# Mutating an antibody Fv against a tail assembly chaperone

Target, a tail assembly chaperone: MAKKFSIKRDPTFKATVNLPSPGQEPVPVEFTFKWMDRKELTKFNDDRYQFFVTKVPDYAKEEGVTGIDVAQFVIDYEVPQLRAIIAGWDIEEEFNDENLQALVEAGSELPAAIVNGYLASYDKAREGN

Starting Fv, numbered sequentially along each chain: VH: EVQLQQSGAELVKPGASVKLSCTASGFTSTHYWMHWVKQRPEKGLEWIGRIKPDNGVTKYDPKFQDKATITADTSSNTAYLQLSSLTSEDTAVYYCAGEYSLWFQYWGQGTTLTVSS VL: DIQMTQSPASLSASVGETVTITCRASGNISFFLAWYQQKQGKSPQLLVYNANTLKDGVPSRFSGSGSGTQYSLKINSLQPEDFGSYYCQHNDQFPLTFGGGTKLEIK

Predicted starting complex, target first:
């Protein structure tokens, strides 16, 4: 049966993200993501852009700030950013605050892949694939 | 276990200087930051500045740059806050706070400073 | 400088009620916000960091939320030990600033 389109969206949707690891094939992981409307998603993207383009370089210039300090600064942004978009995941560890922190600390490539997969879910729906 | 022990209450006259201390124990590394915070009942909490004990690098709120000097002595694990040219506006409780990862996880018990003629 | 506008300045509530305290930043602070609790005669204690992460040992009835310039602390099922003052604080840029505080009184 043909489905009718509704303007009202579910608060969450599922998408598969290929999580990278150095020297290994990416692993497909199903995430449950929180849906954002057009203005919310635009604000999310603008905040992310401002953080990496402006705030990270400004923090790195501060006297006494080391490479480890900068890495922690980025981690402290990425954890709440991911919590704002993730409602659940199909990873061996339970979805909770402790394991979200550990995921972000495990590698900078992981938060990037998840955000890119999240954003790509909106583009894929537009393309009709 | 991290503990911060502050020096005792001070009663001083206007125009004098005072040096408050905060002795740290239980830190396993020197890459933490030590902060000083002022609290007046009507003004809430105000950040004064910070120091990285291992290299002495400091940062101040501009409002306190001409009044506060933050130093540290790594041999005794002690940070200091010196306040000069004291006025009644400097009457407050002063806290030291230890920072890992941006946030003030450890607080001293506070030192009450009273500036009275 | 980033100014933190905290509201309400004081709040009275009964045990078992849910209360919300808010902080508005004058500019985007990118989740770099913490909530502290200060009981009378004691030092402040960290409750929530990075906007929405509970410090270990903090009861789950506390929660933080928000992004950009708007942040909230929510206390579900208020308990007698929750009375005291609450402060938000940003660490987005220097100088670090605190909200004006909220005095929570239990009826």

Nothing was measured in the laboratory: all structures and effects on binding are computed predictions.

## VL S30P/F31L/F94N

In the starting Fv, the first parent, VL Ser30 hydrogen-bonded to target Lys55 and lay against Tyr77. VL Phe31 covered target Tyr77, Pro80 and Gln81, while VL Phe94 touched target Glu62.

Replacing all three was predicted to destabilize the complex severely, and the mutant could not be placed reliably. Proline lacks serine's hydroxyl and leucine lacks a flat aromatic face, but neither loss could be blamed individually.

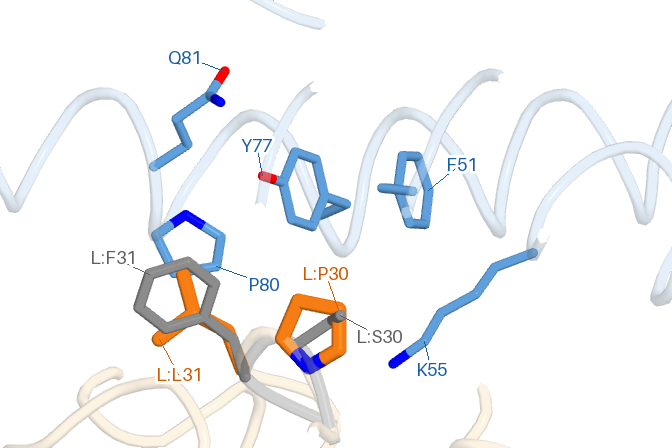
VL S30P/F31L overlaid on the parent's pose near target Lys55, Tyr77 and Pro80, with old side chains gray, new ones orange and target residues blue. Only one of the repeated predictions is pictured each time, with dashes for its possible hydrogen bonds; the description keeps to bonds found in a majority of the models.

## VL F94W

This mutation enlarged the CDR-L3 ring that rested on target Glu62.

The mutant was expected to be a weaker binder, with an uncertain binding mode. The bulkier indole may have been hard to accommodate, and the parent was retained.

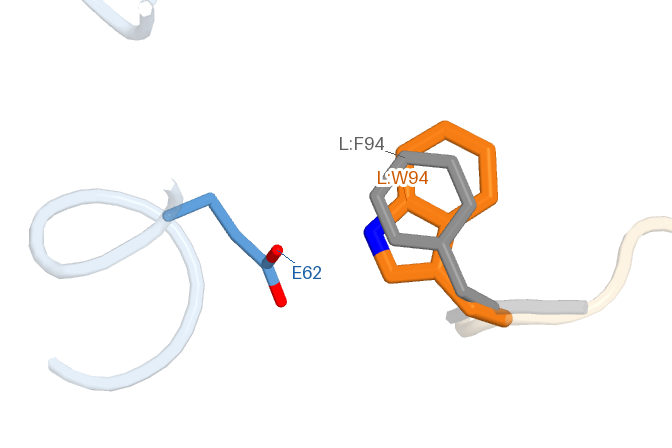
VL F94W beside target Glu62.

## VH H31N/VL T53L/VL F94Y

VH His31 had no persistent contact with the target. VL Thr53 hydrogen-bonded to target Arg83, and VL Phe94 lay against target Glu62.

Together these mutations were predicted to stabilize the complex, and the mutant became the parent. VL Leu53 nestled against target Val79, Arg83 and Asp97, whereas VH Asn31 only grazed target Asp69 and VL Tyr94 made no lasting contact. VL Phe31 also reached target Ala84. VL Asn52 traded its hydrogen bond to target Arg83 for one to the Pro80 backbone, and VL Asn50 lost its bond to target Asp76.

Leucine plausibly helped by covering the valine and the aliphatic stem of the arginine, although its contribution was not isolated.

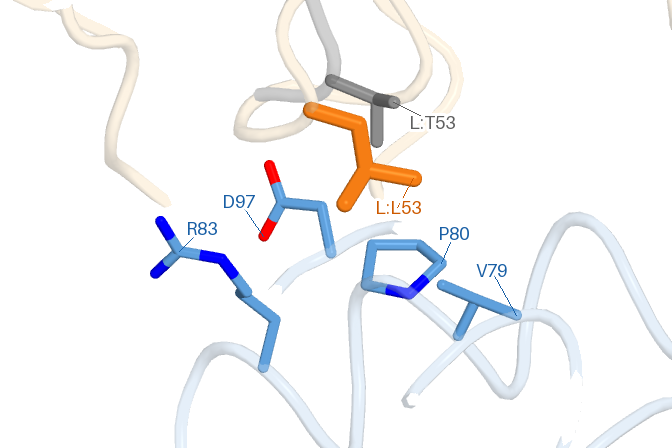
VL T53L among target Val79, Pro80, Arg83 and Asp97.

## VL F31Y/L53I/Q93Y

VL Phe31 now spanned target Tyr77, Pro80, Gln81 and Ala84, and VL Leu53 occupied the patch around target Val79. VL Gln93 had no consistent partner.

A much weaker binder was expected, and no dependable pose emerged. An added hydroxyl at VL 31 or a β-branch at VL 53 could have disturbed close packing, though the new ring at VL 93 might also have interfered.

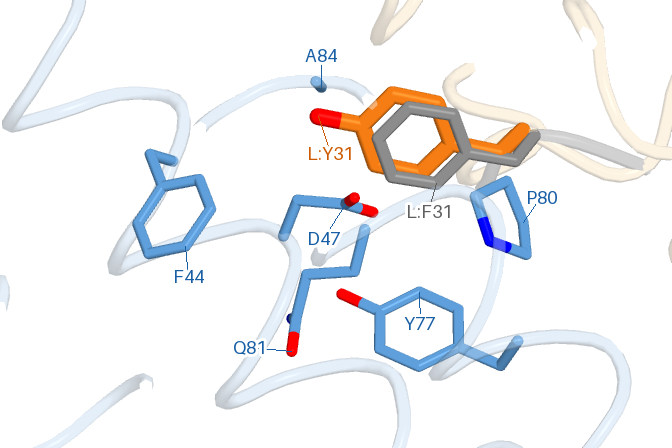
VL F31Y overlaid on the parent's pose near target Tyr77, Pro80, Gln81 and Ala84.

## VL S30A/D92Q

In this parent, VL Ser30 hydrogen-bonded to target Asp47 as well as Lys55. VL Asp92 formed a salt bridge with the same lysine.

The pair of mutations was predicted to destabilize the complex greatly, leaving its geometry unresolved. Removing both a hydroxyl and a negative charge probably left the lysine poorly coordinated.

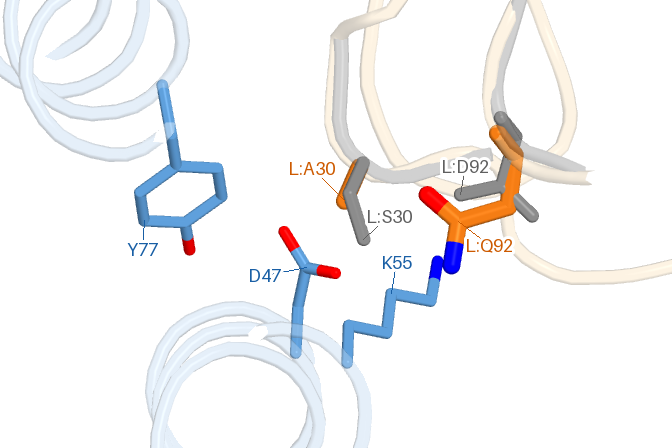
VL S30A/D92Q superposed on the parent's pose beside target Asp47, Lys55 and Tyr77.

## VL S30A/L54A

Here the hydrogen-bonding VL Ser30 was shortened together with VL Leu54, which only brushed target Asp97.

This mutant was also expected to bind far more weakly and had no settled pose. Since VL Asp92 remained, suspicion fell on the missing hydroxyl, but truncating the leucine might also have loosened CDR-L2.

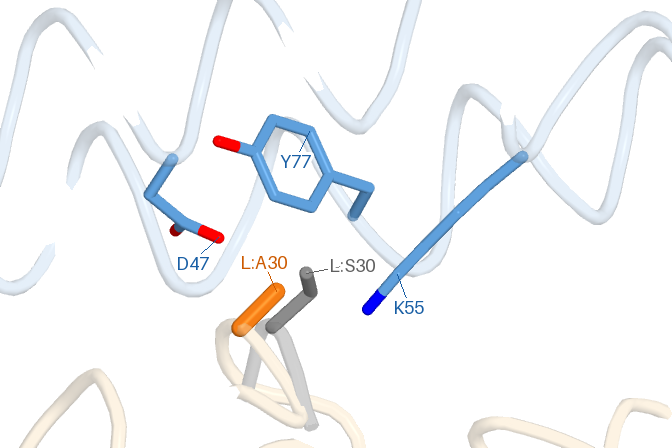
VL S30A overlaid on the parent's pose near target Asp47, Lys55 and Tyr77.

## VH N31Y/VH S101N/VL I29D

VH Ser101 hydrogen-bonded to target Gln72 and Asp76. VH Asn31 and VL Ile29 made only glancing contact with target Asp69 and Lys55, respectively.

Strong destabilization was predicted, without a credible arrangement of the complex. A hydrophobic residue at VL 29 commonly anchors CDR-L1, so a charge there may have distorted the loop. The VH mutations could have contributed too.

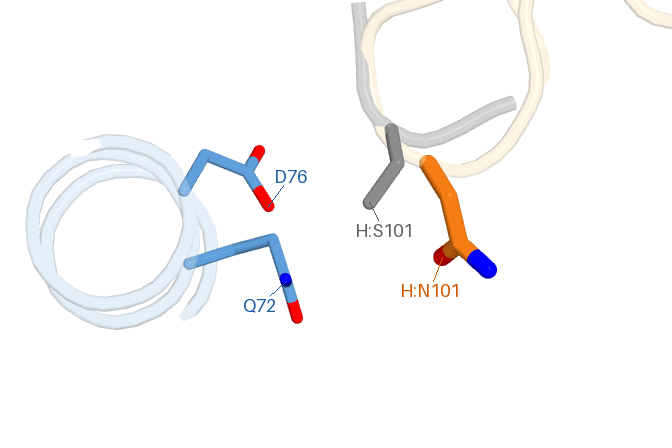
VH S101N superposed on the parent's pose beside target Gln72 and Asp76.

## VL S30Y/F31T/F32Y

These mutations altered consecutive CDR-L1 residues. VL Ser30 engaged target Asp47 and Lys55, VL Phe31 covered the surface around target Pro80, and VL Phe32 sat among target Phe51, Phe73, Asp76 and Tyr77.

The result was expected to be a far weaker binder, and its orientation was uncertain. Crowding at VL 30, lost packing at VL 31 and a hydroxyl pushed into an aromatic pocket were all possible causes.

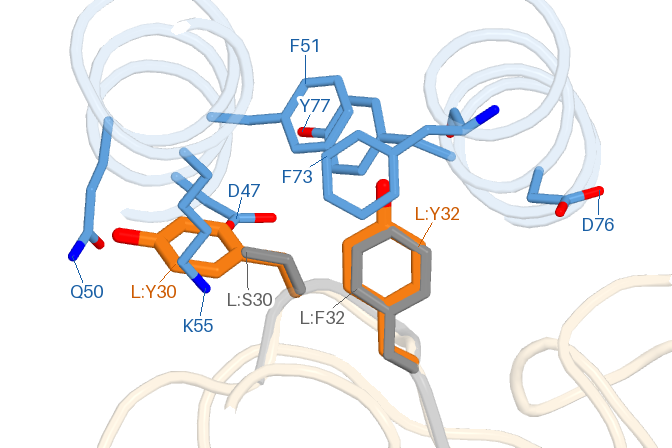
VL S30Y/F32Y overlaid on the parent's pose among target Phe51, Lys55, Phe73 and Tyr77.

## VL N28H/S30D

VL Asn28 hydrogen-bonded to target Asp47 and Gln50 and, through its backbone, to Lys55. VL Ser30 shared target Asp47 and Lys55 with it.

Changing both was predicted to destabilize the complex markedly, and no trustworthy pose was found. Aspartate might suit the lysine but would be expected to repel target Asp47, while histidine may not have reproduced the amide's geometry.

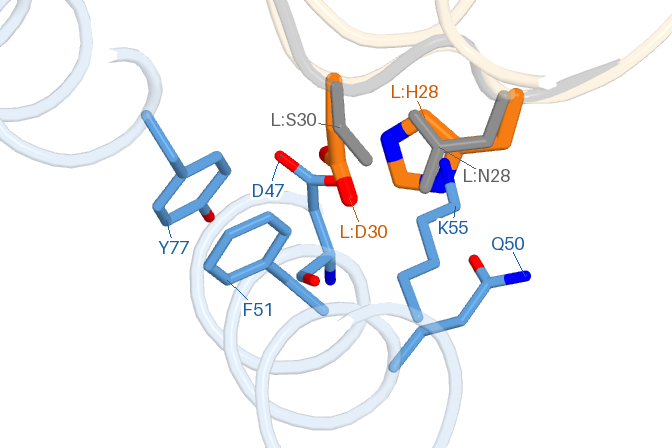
VL N28H/S30D superposed on the parent's pose near target Asp47, Gln50 and Lys55.

## VL I29V

This mutation removed one carbon from VL Ile29, which lay at the fringe of target Lys55.

Predicted stability was essentially unchanged, and the parent was kept. Valine made the same marginal contact and presumably preserved the loop's hydrophobic support.

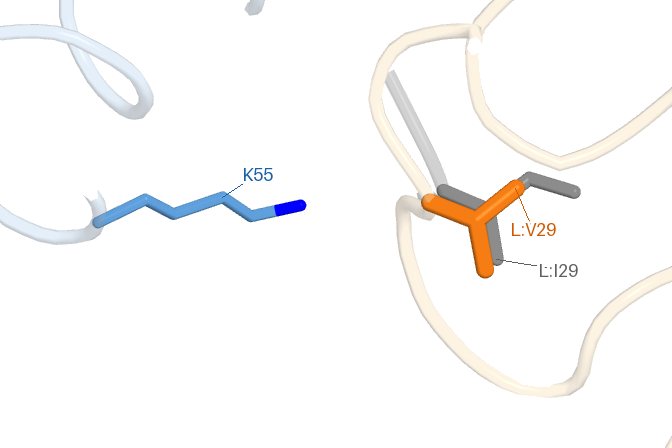
VL I29V beside target Lys55.

## VL N28R/F31L

VL Asn28 tied CDR-L1 to target Asp47, Gln50 and Lys55, while VL Phe31 lay across target Tyr77, Pro80, Gln81 and Ala84.

Much weaker binding was expected, and the mutant lacked a well-defined pose. Arginine may have been too long for the compact polar network, and leucine a poor substitute for the ring. Their effects could not be separated.

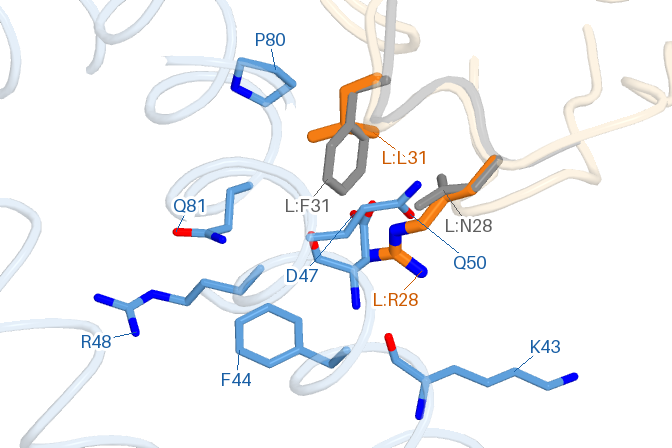
VL N28R/F31L overlaid on the parent's pose near target Asp47, Gln50, Pro80 and Gln81.

## VH N31Y/VL N52E

VH Asn31 skimmed target Asp69. VL Asn52 hydrogen-bonded to the backbone of target Pro80 and leaned on Pro80 and Arg83.

The combination was predicted to destabilize the complex sharply and gave no reliable structure. Glutamate cannot ordinarily donate a hydrogen bond to a carbonyl, which may have outweighed any attraction to the arginine. The tyrosine, shared with an earlier disfavored mutant, was also suspect.

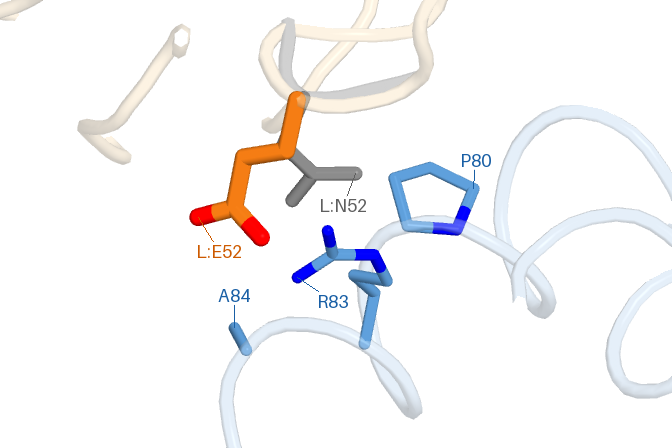
VL N52E superposed on the parent's pose beside target Pro80, Arg83 and Ala84.

## VL L53K

A positive charge replaced the leucine lying against target Val79, Arg83 and Asp97.

This single mutation was expected to produce a much weaker binder, for which no convincing pose was obtained. Although lysine could in principle pair with the aspartate, repulsion from the arginine and poorer nonpolar packing probably dominated.

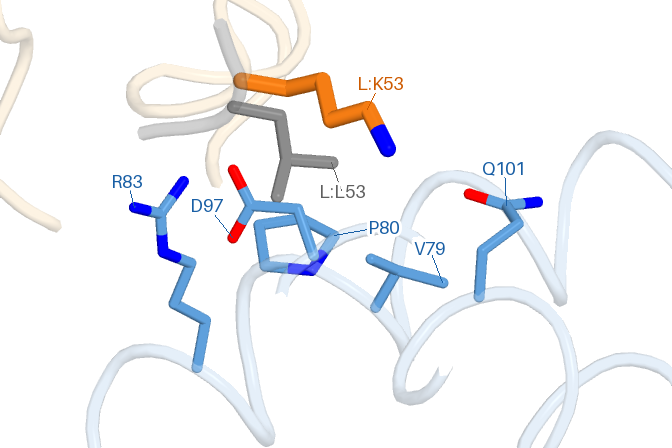
VL L53K near target Val79, Arg83 and Asp97.

## VL N52P

Proline replaced the asparagine that bonded to the backbone of target Pro80 and touched Arg83.

A large destabilization was predicted, and the binding mode became unclear. Like glutamate, proline offers no hydrogen-bond donor, and its ring may also have strained CDR-L2.

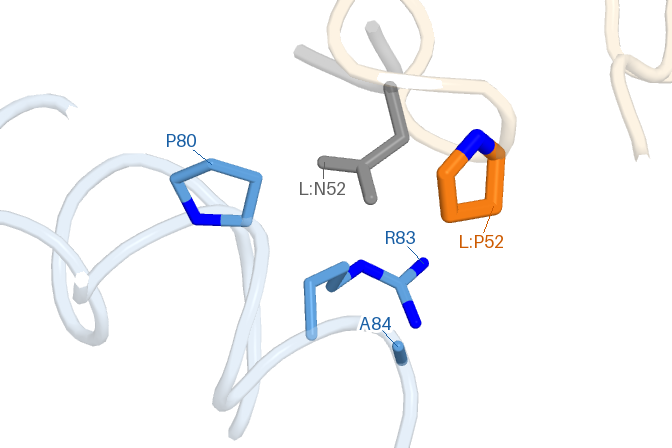
VL N52P beside target Pro80, Arg83 and Ala84.

## VH Y100V/S101H

In CDR-H3, VH Tyr100 had no sustained contact with the target, while VH Ser101 hydrogen-bonded to target Gln72 and Asp76.

The mutant was expected to be a stronger binder and became the parent. VH His101 kept the bond to target Asp76 and packed against both residues. VH Val100 made no regular contact, and VH Lys52 lost its salt bridge to target Asp69. The imidazole may have added contact area while still donating a hydrogen bond, but an indirect effect of the valine could not be excluded.

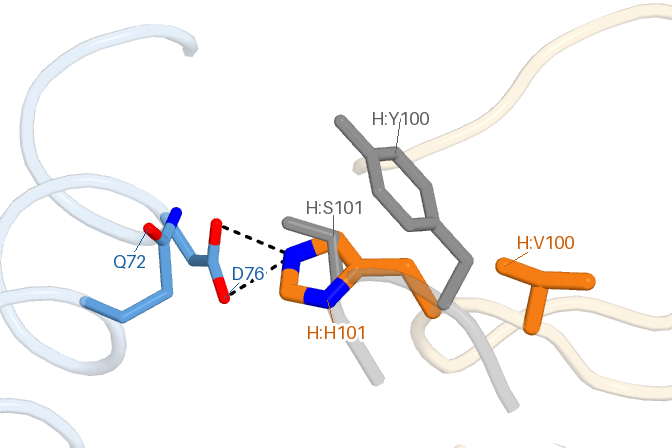
VH Y100V/S101H with target Gln72 and Asp76.

## VH W103F

This mutation reduced the size of VH Trp103, which did not consistently touch the target.

It was predicted to stabilize the complex and was carried forward. The phenylalanine had no persistent target contact either, and VL Ser30 lost its hydrogen bond to target Asp47. The contacts did not explain the gain.

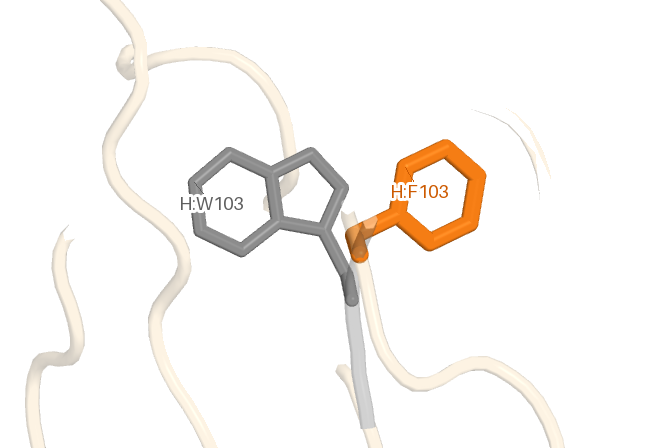
VH W103F, with no target residue close enough to be drawn.

## The final design

The last mutant was the best overall, combining VH H31N/Y100V/S101H/W103F with VL T53L/F94Y. It was expected to be a far stronger binder than the starting Fv, and its interface was modelled with confidence.

Final sequence: VH: EVQLQQSGAELVKPGASVKLSCTASGFTSTNYWMHWVKQRPEKGLEWIGRIKPDNGVTKYDPKFQDKATITADTSSNTAYLQLSSLTSEDTAVYYCAGEVHLFFQYWGQGTTLTVSS VL: DIQMTQSPASLSASVGETVTITCRASGNISFFLAWYQQKQGKSPQLLVYNANLLKDGVPSRFSGSGSGTQYSLKINSLQPEDFGSYYCQHNDQYPLTFGGGTKLEIK

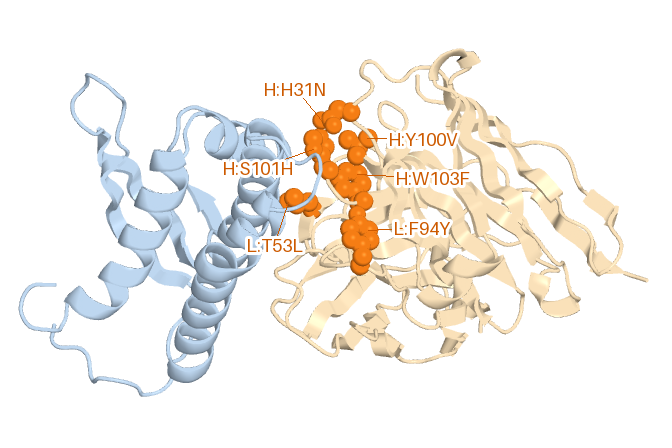
The final complex, with the target pale blue, the Fv pale orange and side chains that differ from the start as orange spheres.

## What the predictions favor

The modelled interface rested mainly on VL, which gripped a helical surface of the target. Around target Gln50 and Lys55, the predictions favored compact polar residues: asparagine at VL 28, serine at VL 30 and aspartate at VL 92. They favored phenylalanine at VL 31, over target Tyr77 and Pro80, and at VL 32, against target Phe51, Phe73 and Tyr77. These positions changed only in combinations, so the evidence applied to the group.

In CDR-L2, asparagines at VL 50 and 52 hydrogen-bonded to the target backbone at Asp76 and Pro80, and leucine at VL 53 suited the patch by target Val79 and Arg83. CDR-H3 accepted useful changes, with histidine at VH 101 ending up against target Gln72 and smaller side chains favored alongside it at VH 100 and 103.

The predictions argued against lysine at VL 53, proline at VL 52 and tryptophan at VL 94 and, less specifically, against remodelling the contact residues of CDR-L1.